Side-chain swaps in a nanobody against a YbjN domain protein

The surface this nanobody covers, on a YbjN domain-containing protein from Aliiroseovarius, has three parts: a helix rich in aspartate and glutamate, the leucine-bearing end of another helix, and two neighboring tyrosines where a strand runs into a loop. All structures here are computed, so every effect on binding is a prediction and not a measurement.

Target sequence: MKSFLFSGALALSMMGGHAATAQQVKASEPASVLAYFEDLGAPAKLVEDSVGDPSVEVQYYGTSMVVFFYGCRNNTNCNSLQFFAAYTAESEITLEGLNDWNAAQRYGRAYRAEDGRKMLEYDIYTGQDGVSMADFDEVFDIWTEVVESFEDALS

Starting nanobody: QLQLVESGGGLVQAGGSLRLSCTASGYGRTMGWFRQGPGKEREFVASILWRDGSTYYADSVKGRFTISRDNAKNTLYLQMNSLKSEDTAVYYCAARRGVSASIIRDVTSYNYWGKGTRVTVSS

Modelled complex:
């Protein structure tokens, strides 16, 4: 009985371990961001960006996107994420068109890079405590709507 | 590009059953069934949330229809029992980019659509 009751510690560790990885998305834990997209069944890869910060590359419904990590200390312990997509320079949208789209949007921002590509970005703060899976689903829904709206504007 | 292909429609007597299938050619996440009856607008029938498998039904089909999916085959099913003449419609498979349940019943939240399969329920 003592060993089975101390095997109850095993049950507690099992629940604690699974609860931690399943419940929060945190920029301070890049694996939590990767796991979010893997749980969706989206092809995803944890990599490093040009300055050594974490980033997650994602394919979602044929769209390539990147989740950049910001607010990092020594390339770790980051506190915010940026959803990012880039579009070819060949779109006909003007700077005024981009300004009009930005003024009509509650979320996301778009701009033209020096090489003529159009960039779409959406930043969120996860802080120390992270964002629950349910709340991050709403964050990601917002991003997918932003992408759809911007792609309509580019067409 | 995601393509959705429905099958399983046909002619059936009232009280009968049919099973519809929808195979997605790409990564279909949250998917659902809509229908359009003669002279009517396309309406929600059922959906299944990708993350936890939660199911959502129109009131008119609750208890008679069951939505399910096979993740390995990327295939969505609709088991339709106790069919009524009011169930006569073209049934459409749909998929959405969104992952939450917030507007899962809203036709405008679905981005990809199949061509439809016809179900005719004779009295």
């Amino acid at each position: 009985m003592k060993s089975f009751l101390f095997s109850g510690a095993l049950a507690l560790s099992m629940m604690g371990g699974h609860a931690a990885t399943a419940q929060q998305v945190k920029a301070s834990e890049p694996a939590s961001v990767l796991a979010y997209f893997e749980d969706l069944g989206a092809p995803a890869k944890l990599v490093e960006d040009s300055v050594g910060d974490p980033s997650v590359e994602v394919q979602y419904y044929g769209t390539s996107m990147v989740v950049f990590f910001y607010g990092c200390r020594n390339n770790t312990n980051c506190n915010s994420l940026q959803f990012f997509a880039a579009y070819t320079a060949e779109s006909e949208i003007t700077l005024e068109g981009l300004n009009d789209w930005n003024a009509a949007q509650r979320y996301g921002r778009a701009y033209r890079a020096e090489d003529g590509r159009k960039m779409l970005e959406y930043d969120i703060y996860t802080g120390q405590d992270g964002v629950s899976m349910a709340d991050f689903d709403e964050v990601f829904d917002i991003w997918t709507e932003v992408v759809e709206s911007f792609e309509d504007a580019l067409s | 590009q995601l393509q959705l292909v429905e099958s399983g429609g046909g002619l059936v007597q009232a009280g009968g059953s049919l099973r519809l299938s929808c195979t997605a050619s790409g990564y279909g996440r949250t998917m659902g069934w809509f229908r359009q009856g003669p002279g009517k607008e396309r309406e929600f029938v059922a959906s299944i949330l990708w993350r936890d498998g939660s199911t959502y039904y129109a009131d008119s089909v609750k208890g008679r229809f069951t939505i399910s999916r096979d993740n390995a085959k990327n295939t969505l099913y609709l088991q339709m029992n106790s069919l009524k003449s009011e169930d006569t419609a073209v049934y459409y498979c749909a998929a959405r980019r969104g992952v939450s349940a917030s507007i899962i019943r809203d036709v405008t939240s679905y981005n990809y659509w199949g061509k439809g399969t016809r179900v005719t329920v004779s009295s």

Residues are numbered sequentially along each chain, without an antibody numbering scheme. At the start, the binder's R51, V99, S100, S102 and N111 meet the acidic helix between target D137 and E148. Binder R29, R96, R97 and Y112 gather around target Y61, while binder W50 rests on target L40 and binder Y27 on target P43. Each variant is made from and compared with the reference, meaning the best design so far.

The first variant combines R29Y and R51M, and it ranks far lower than the start. In the reference, binder R29 hydrogen-bonds to the backbone of target L40 and makes a backbone hydrogen bond with Y61, while binder R51 forms a salt bridge with target D137. The variant has no reliable bound model. Removing two positive charges beside an acidic surface is a plausible cause, but the two effects cannot be separated.

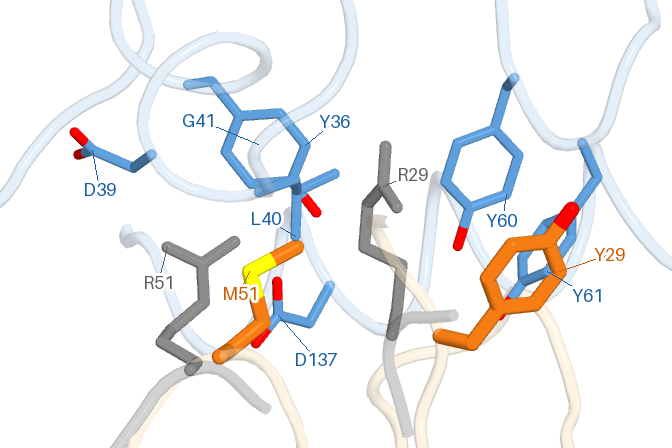
R29Y and R51M laid onto the reference's pose, with old side chains gray, new ones orange, and target residues including L40, Y61 and D137 blue. Throughout, dashed lines are the polar contacts of just the one model drawn; the discussion ignores those that don't recur across predictions.

The swap Y112Q ranks lower. Binder Y112 lies against the ring of target Y61, and with glutamine in its place the nanobody's position becomes uncertain. A flexible polar amide is probably a poor substitute for a broad aromatic face.

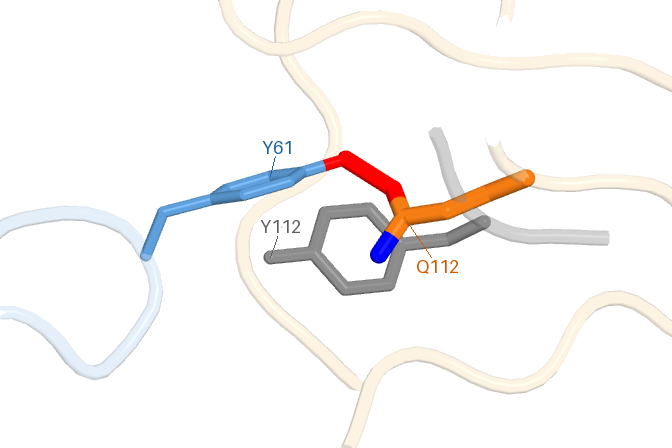
Y112Q beside target Y61.

G28P is predicted to be damaging. Binder G28 only grazes target Y61, so there is little direct contact to lose, yet the proline variant cannot be placed with confidence. Proline restricts the backbone and lacks an amide hydrogen, which may disturb the shape of this binding loop.

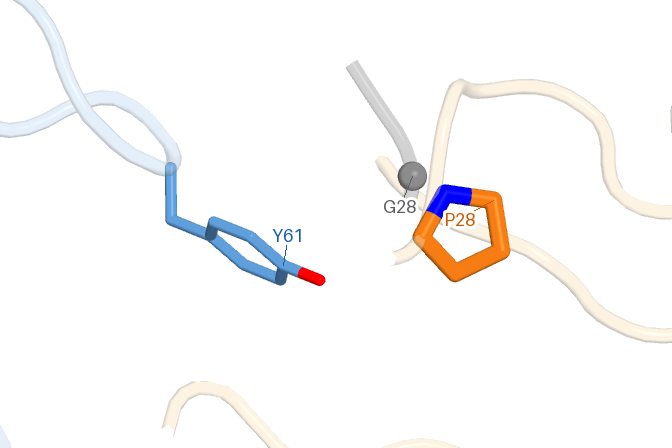
G28P next to target Y61.

With Y27F, the design ranks far lower. Binder Y27 rests on target P43, and the swap removes only its hydroxyl, but no dependable complex results. That hydroxyl has no hydrogen bond to the target in the starting model, so the contacts do not explain the size of the drop.

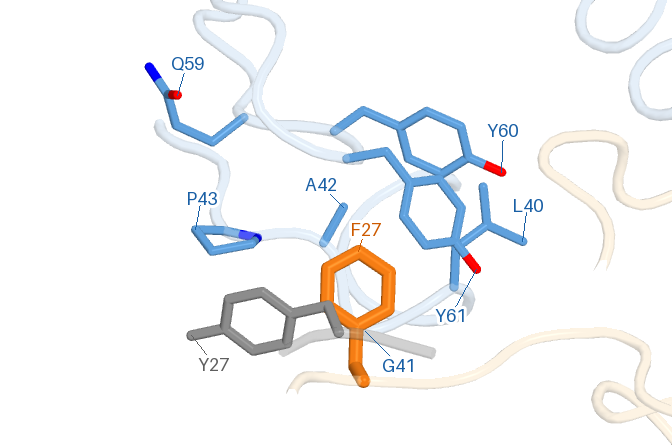
Y27F among target L40, G41, A42, P43, Y60 and Y61.

Y112R is predicted to be strongly damaging. The binder gives up its ring-to-ring contact with target Y61, and the model settles on no clear binding arrangement. Although the target is acidic overall, the local partner here is a tyrosine, and added positive charge apparently does not make up for the missing ring.

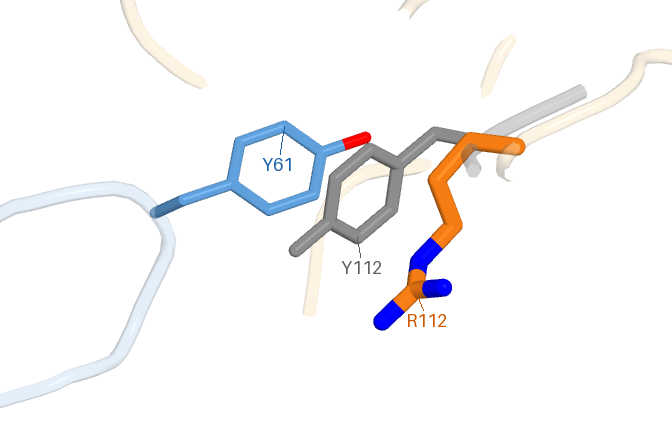
Y112R shown with target Y61.

The variant carrying G28T ranks higher and becomes the reference. Like glycine, threonine only brushes target Y61, so its own contacts do not account for the gain. Its neighbor, however, sits differently: binder Y27 now hydrogen-bonds to the backbone of target L40 and nestles against G41, A42, Y60 and Y61. Threonine may favor a loop shape that seats Y27 there, one that glycine holds less firmly and proline may not allow.

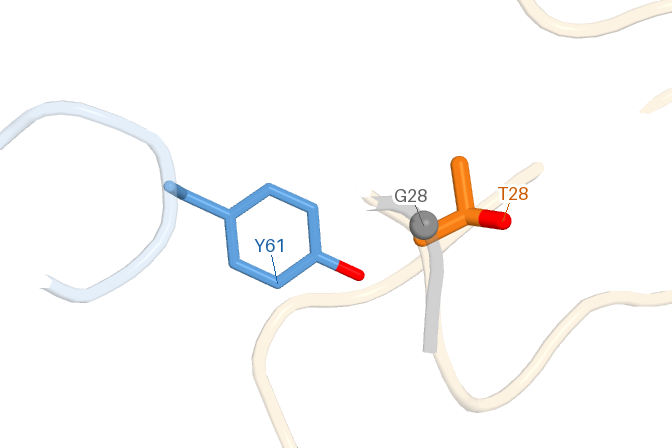
G28T next to target Y61.

Made together on this new reference, Y27L and S100R rank far lower. Leucine cannot reproduce the hydroxyl or flat ring of binder Y27. Binder S100 fits against target D137 and E138 and hydrogen-bonds to E138 and D141, a spot where arginine may be too bulky despite its complementary charge. With no trustworthy model of the complex, either swap or both could be responsible.

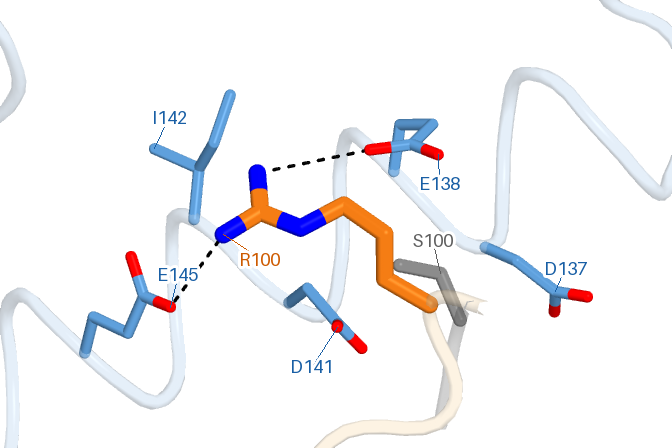
S100R with target D137, E138, D141, I142 and E145.

On its own, Y27K is predicted to be severely damaging. The tyrosine's hydrogen bond to target L40 and its packing between G41 and Y61 give way to an unresolved binding geometry. Lysine can donate hydrogen bonds, but its slim, charged chain probably cannot fill the space as a ring does.

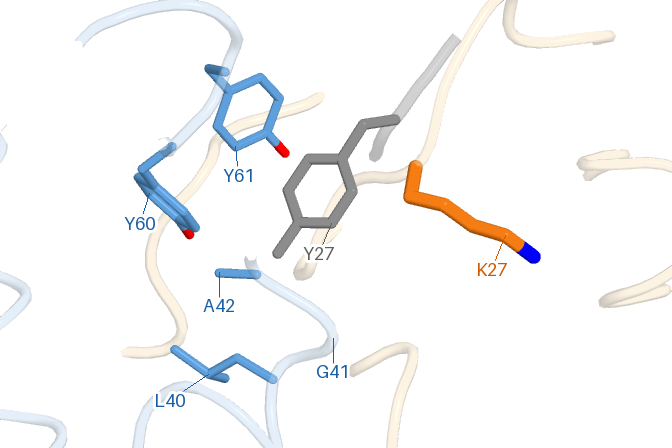
Y27K laid onto the reference's pose, among target L40, G41, A42, Y60 and Y61.

Y112L ranks far below the reference. Where binder Y112 leans on target Y61, leucine offers a smaller nonpolar surface, and the variant finds no convincing placement. Polar, charged and aliphatic replacements have now all fallen short, which suggests that this contact depends on tyrosine's size or aromatic shape.

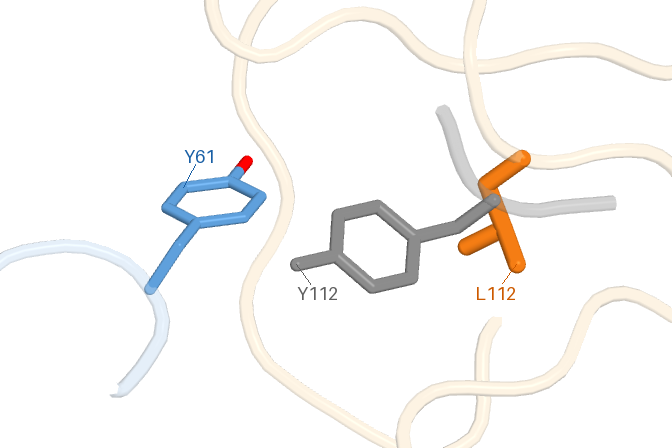
Y112L beside target Y61.

Pairing R29N with N111S is predicted to be advantageous, and both swaps join G28T in the reference. Binder N29 loses arginine's hydrogen bond to target L40, but keeps the backbone bond with Y61 and now also packs against that residue. Binder S111 hydrogen-bonds to target E148, as asparagine does. Elsewhere, binder W50 gains a hydrogen bond to the L40 backbone, binder R97 gains packing and a salt bridge with E148, and binder R51 stops packing against target D137. The shorter side chains may let their neighbors settle more favorably, though neither swap can be credited alone.

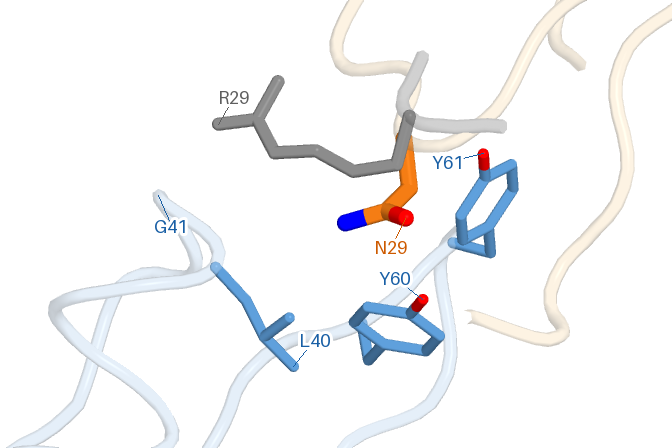
R29N with target L40, G41, Y60 and Y61.

A variant with R97W and S102N ranks far lower. In the reference, binder R97 makes a backbone hydrogen bond with target Y60, lies along Y61, T144 and E148, and forms salt bridges with E148 and E151. Binder S102 hydrogen-bonds to target E138. The new contacts are too uncertain to describe. Tryptophan cannot form those salt bridges, a likely cost, but the change at position 102 may contribute too.

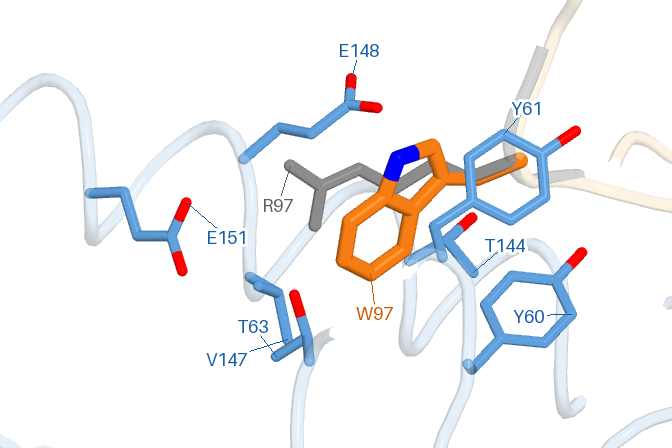
R97W with target Y60, Y61, T144, E148 and E151.

V99R is predicted to be highly damaging. Binder V99 tucks against target L40, D137 and F140 and makes a backbone hydrogen bond with D141, whereas the arginine variant yields no credible bound structure. L40 and F140 form a nonpolar patch amid the acids, and a long, charged side chain probably fits it poorly.

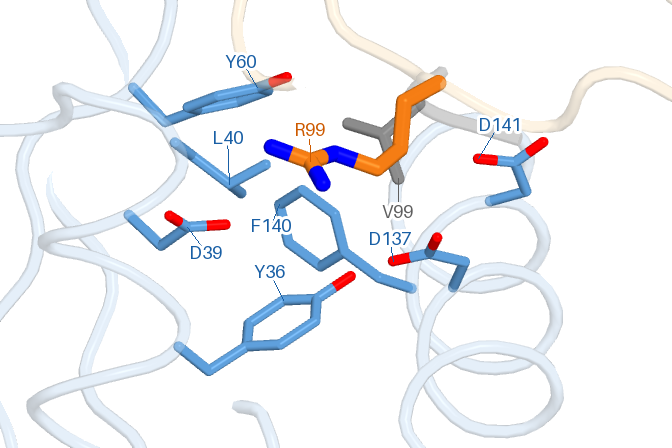
V99R laid onto the reference's pose, near target Y36, L40, D137, F140 and D141.

N29V ranks higher and is carried into the reference. Binder V29 keeps both the backbone hydrogen bond and the packing with target Y61, while binder W50 loses its hydrogen bond to target L40. The contacts alone therefore do not explain the gain. One reading is that a compact nonpolar side chain suits the neighboring ring better than an amide, while the backbone supplies the hydrogen bond either way.

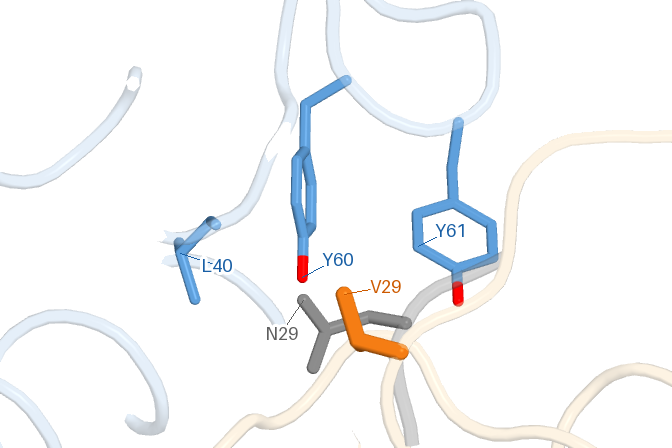
N29V with target L40, Y60 and Y61.

Combining Y27F with V99P gives a design that ranks lower. Binder F27 still touches target G41, A42, Y60 and Y61, but loses both the hydrogen bond and the packing with L40. Binder P99 sits against target D137, F140 and D141, without valine's L40 contact or its backbone bond to D141, consistent with proline's missing amide hydrogen. Nearby, binder S100 loses a hydrogen bond to D141 and shifts its packing from D137 to D141, and binder V29 no longer packs against Y61. A new salt bridge from binder R96 to target E145 apparently does not offset these losses, and the drop cannot be assigned to one swap.

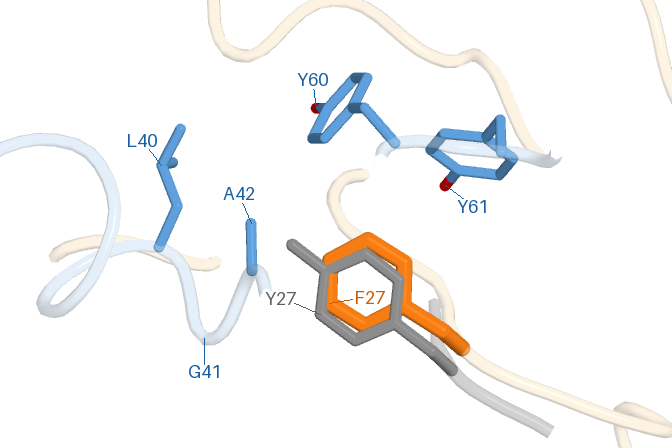
Y27F among target L40, G41, A42, Y60 and Y61.

The swap R97F is predicted to be very damaging. In this reference, binder R97 hydrogen-bonds to target T63 in addition to packing along Y61 and T144 and pairing with E148 and E151. With phenylalanine, the binding mode is left undefined. This single swap shows that R97 matters in its own right, probably because an aromatic ring can offer packing but neither the charge nor the hydrogen-bond donors.

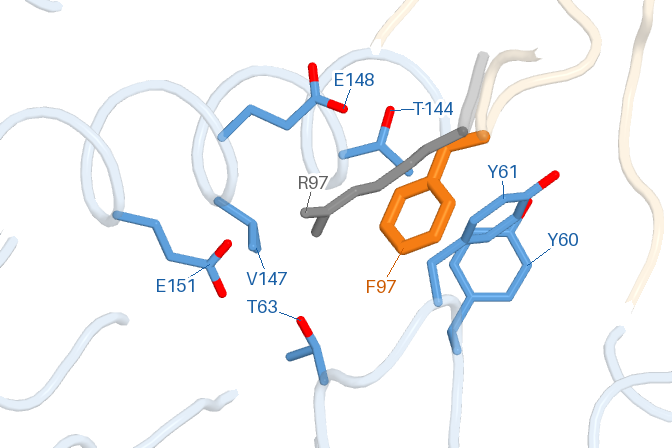
R97F laid onto the reference's pose, with target Y61, T63, T144, E148 and E151.

The best design overall carries G28T, R29V and N111S relative to the starting nanobody, and it ranks far higher than the start.

Final nanobody: QLQLVESGGGLVQAGGSLRLSCTASGYTVTMGWFRQGPGKEREFVASILWRDGSTYYADSVKGRFTISRDNAKNTLYLQMNSLKSEDTAVYYCAARRGVSASIIRDVTSYSYWGKGTRVTVSS

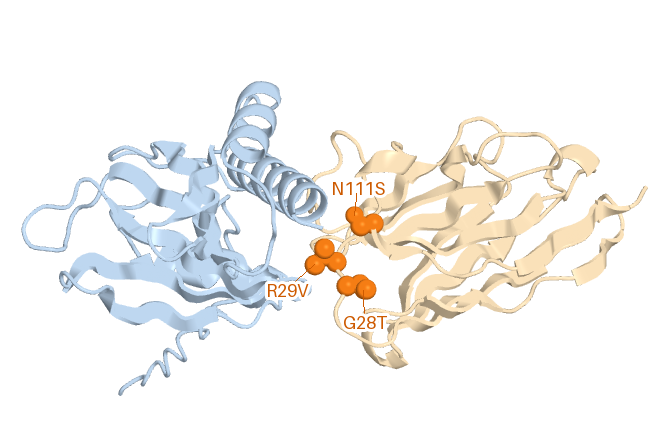
The whole final complex, with the target pale blue, the binder pale orange and the side chains that differ from the start as orange spheres.

Around target L40, Y60 and Y61, the predictions favor tyrosine at binder position 27, where it offers both a ring and a hydrogen bond, followed by threonine at 28 and a compact valine at 29. They also favor tyrosine at 112, against target Y61. Along the acidic helix, they favor arginine at 97 to reach target E148 and E151, and a small nonpolar valine at 99 against L40 and F140. Binder serines at 100, 102 and 111 supply hydrogen bonds to target E138, D141 and E148, and binder R51 and R96 form salt bridges with D137 and D141, although no variant isolates these contributions.

The predictions argue against replacing either binder tyrosine, putting proline at 28, or trading R97 for an aromatic residue. They also argue against adding positive charge merely because the target is acidic, since every variant that introduces arginine or lysine ranks far lower. In these models, a charge appears useful where it has both room and a carboxylate within reach.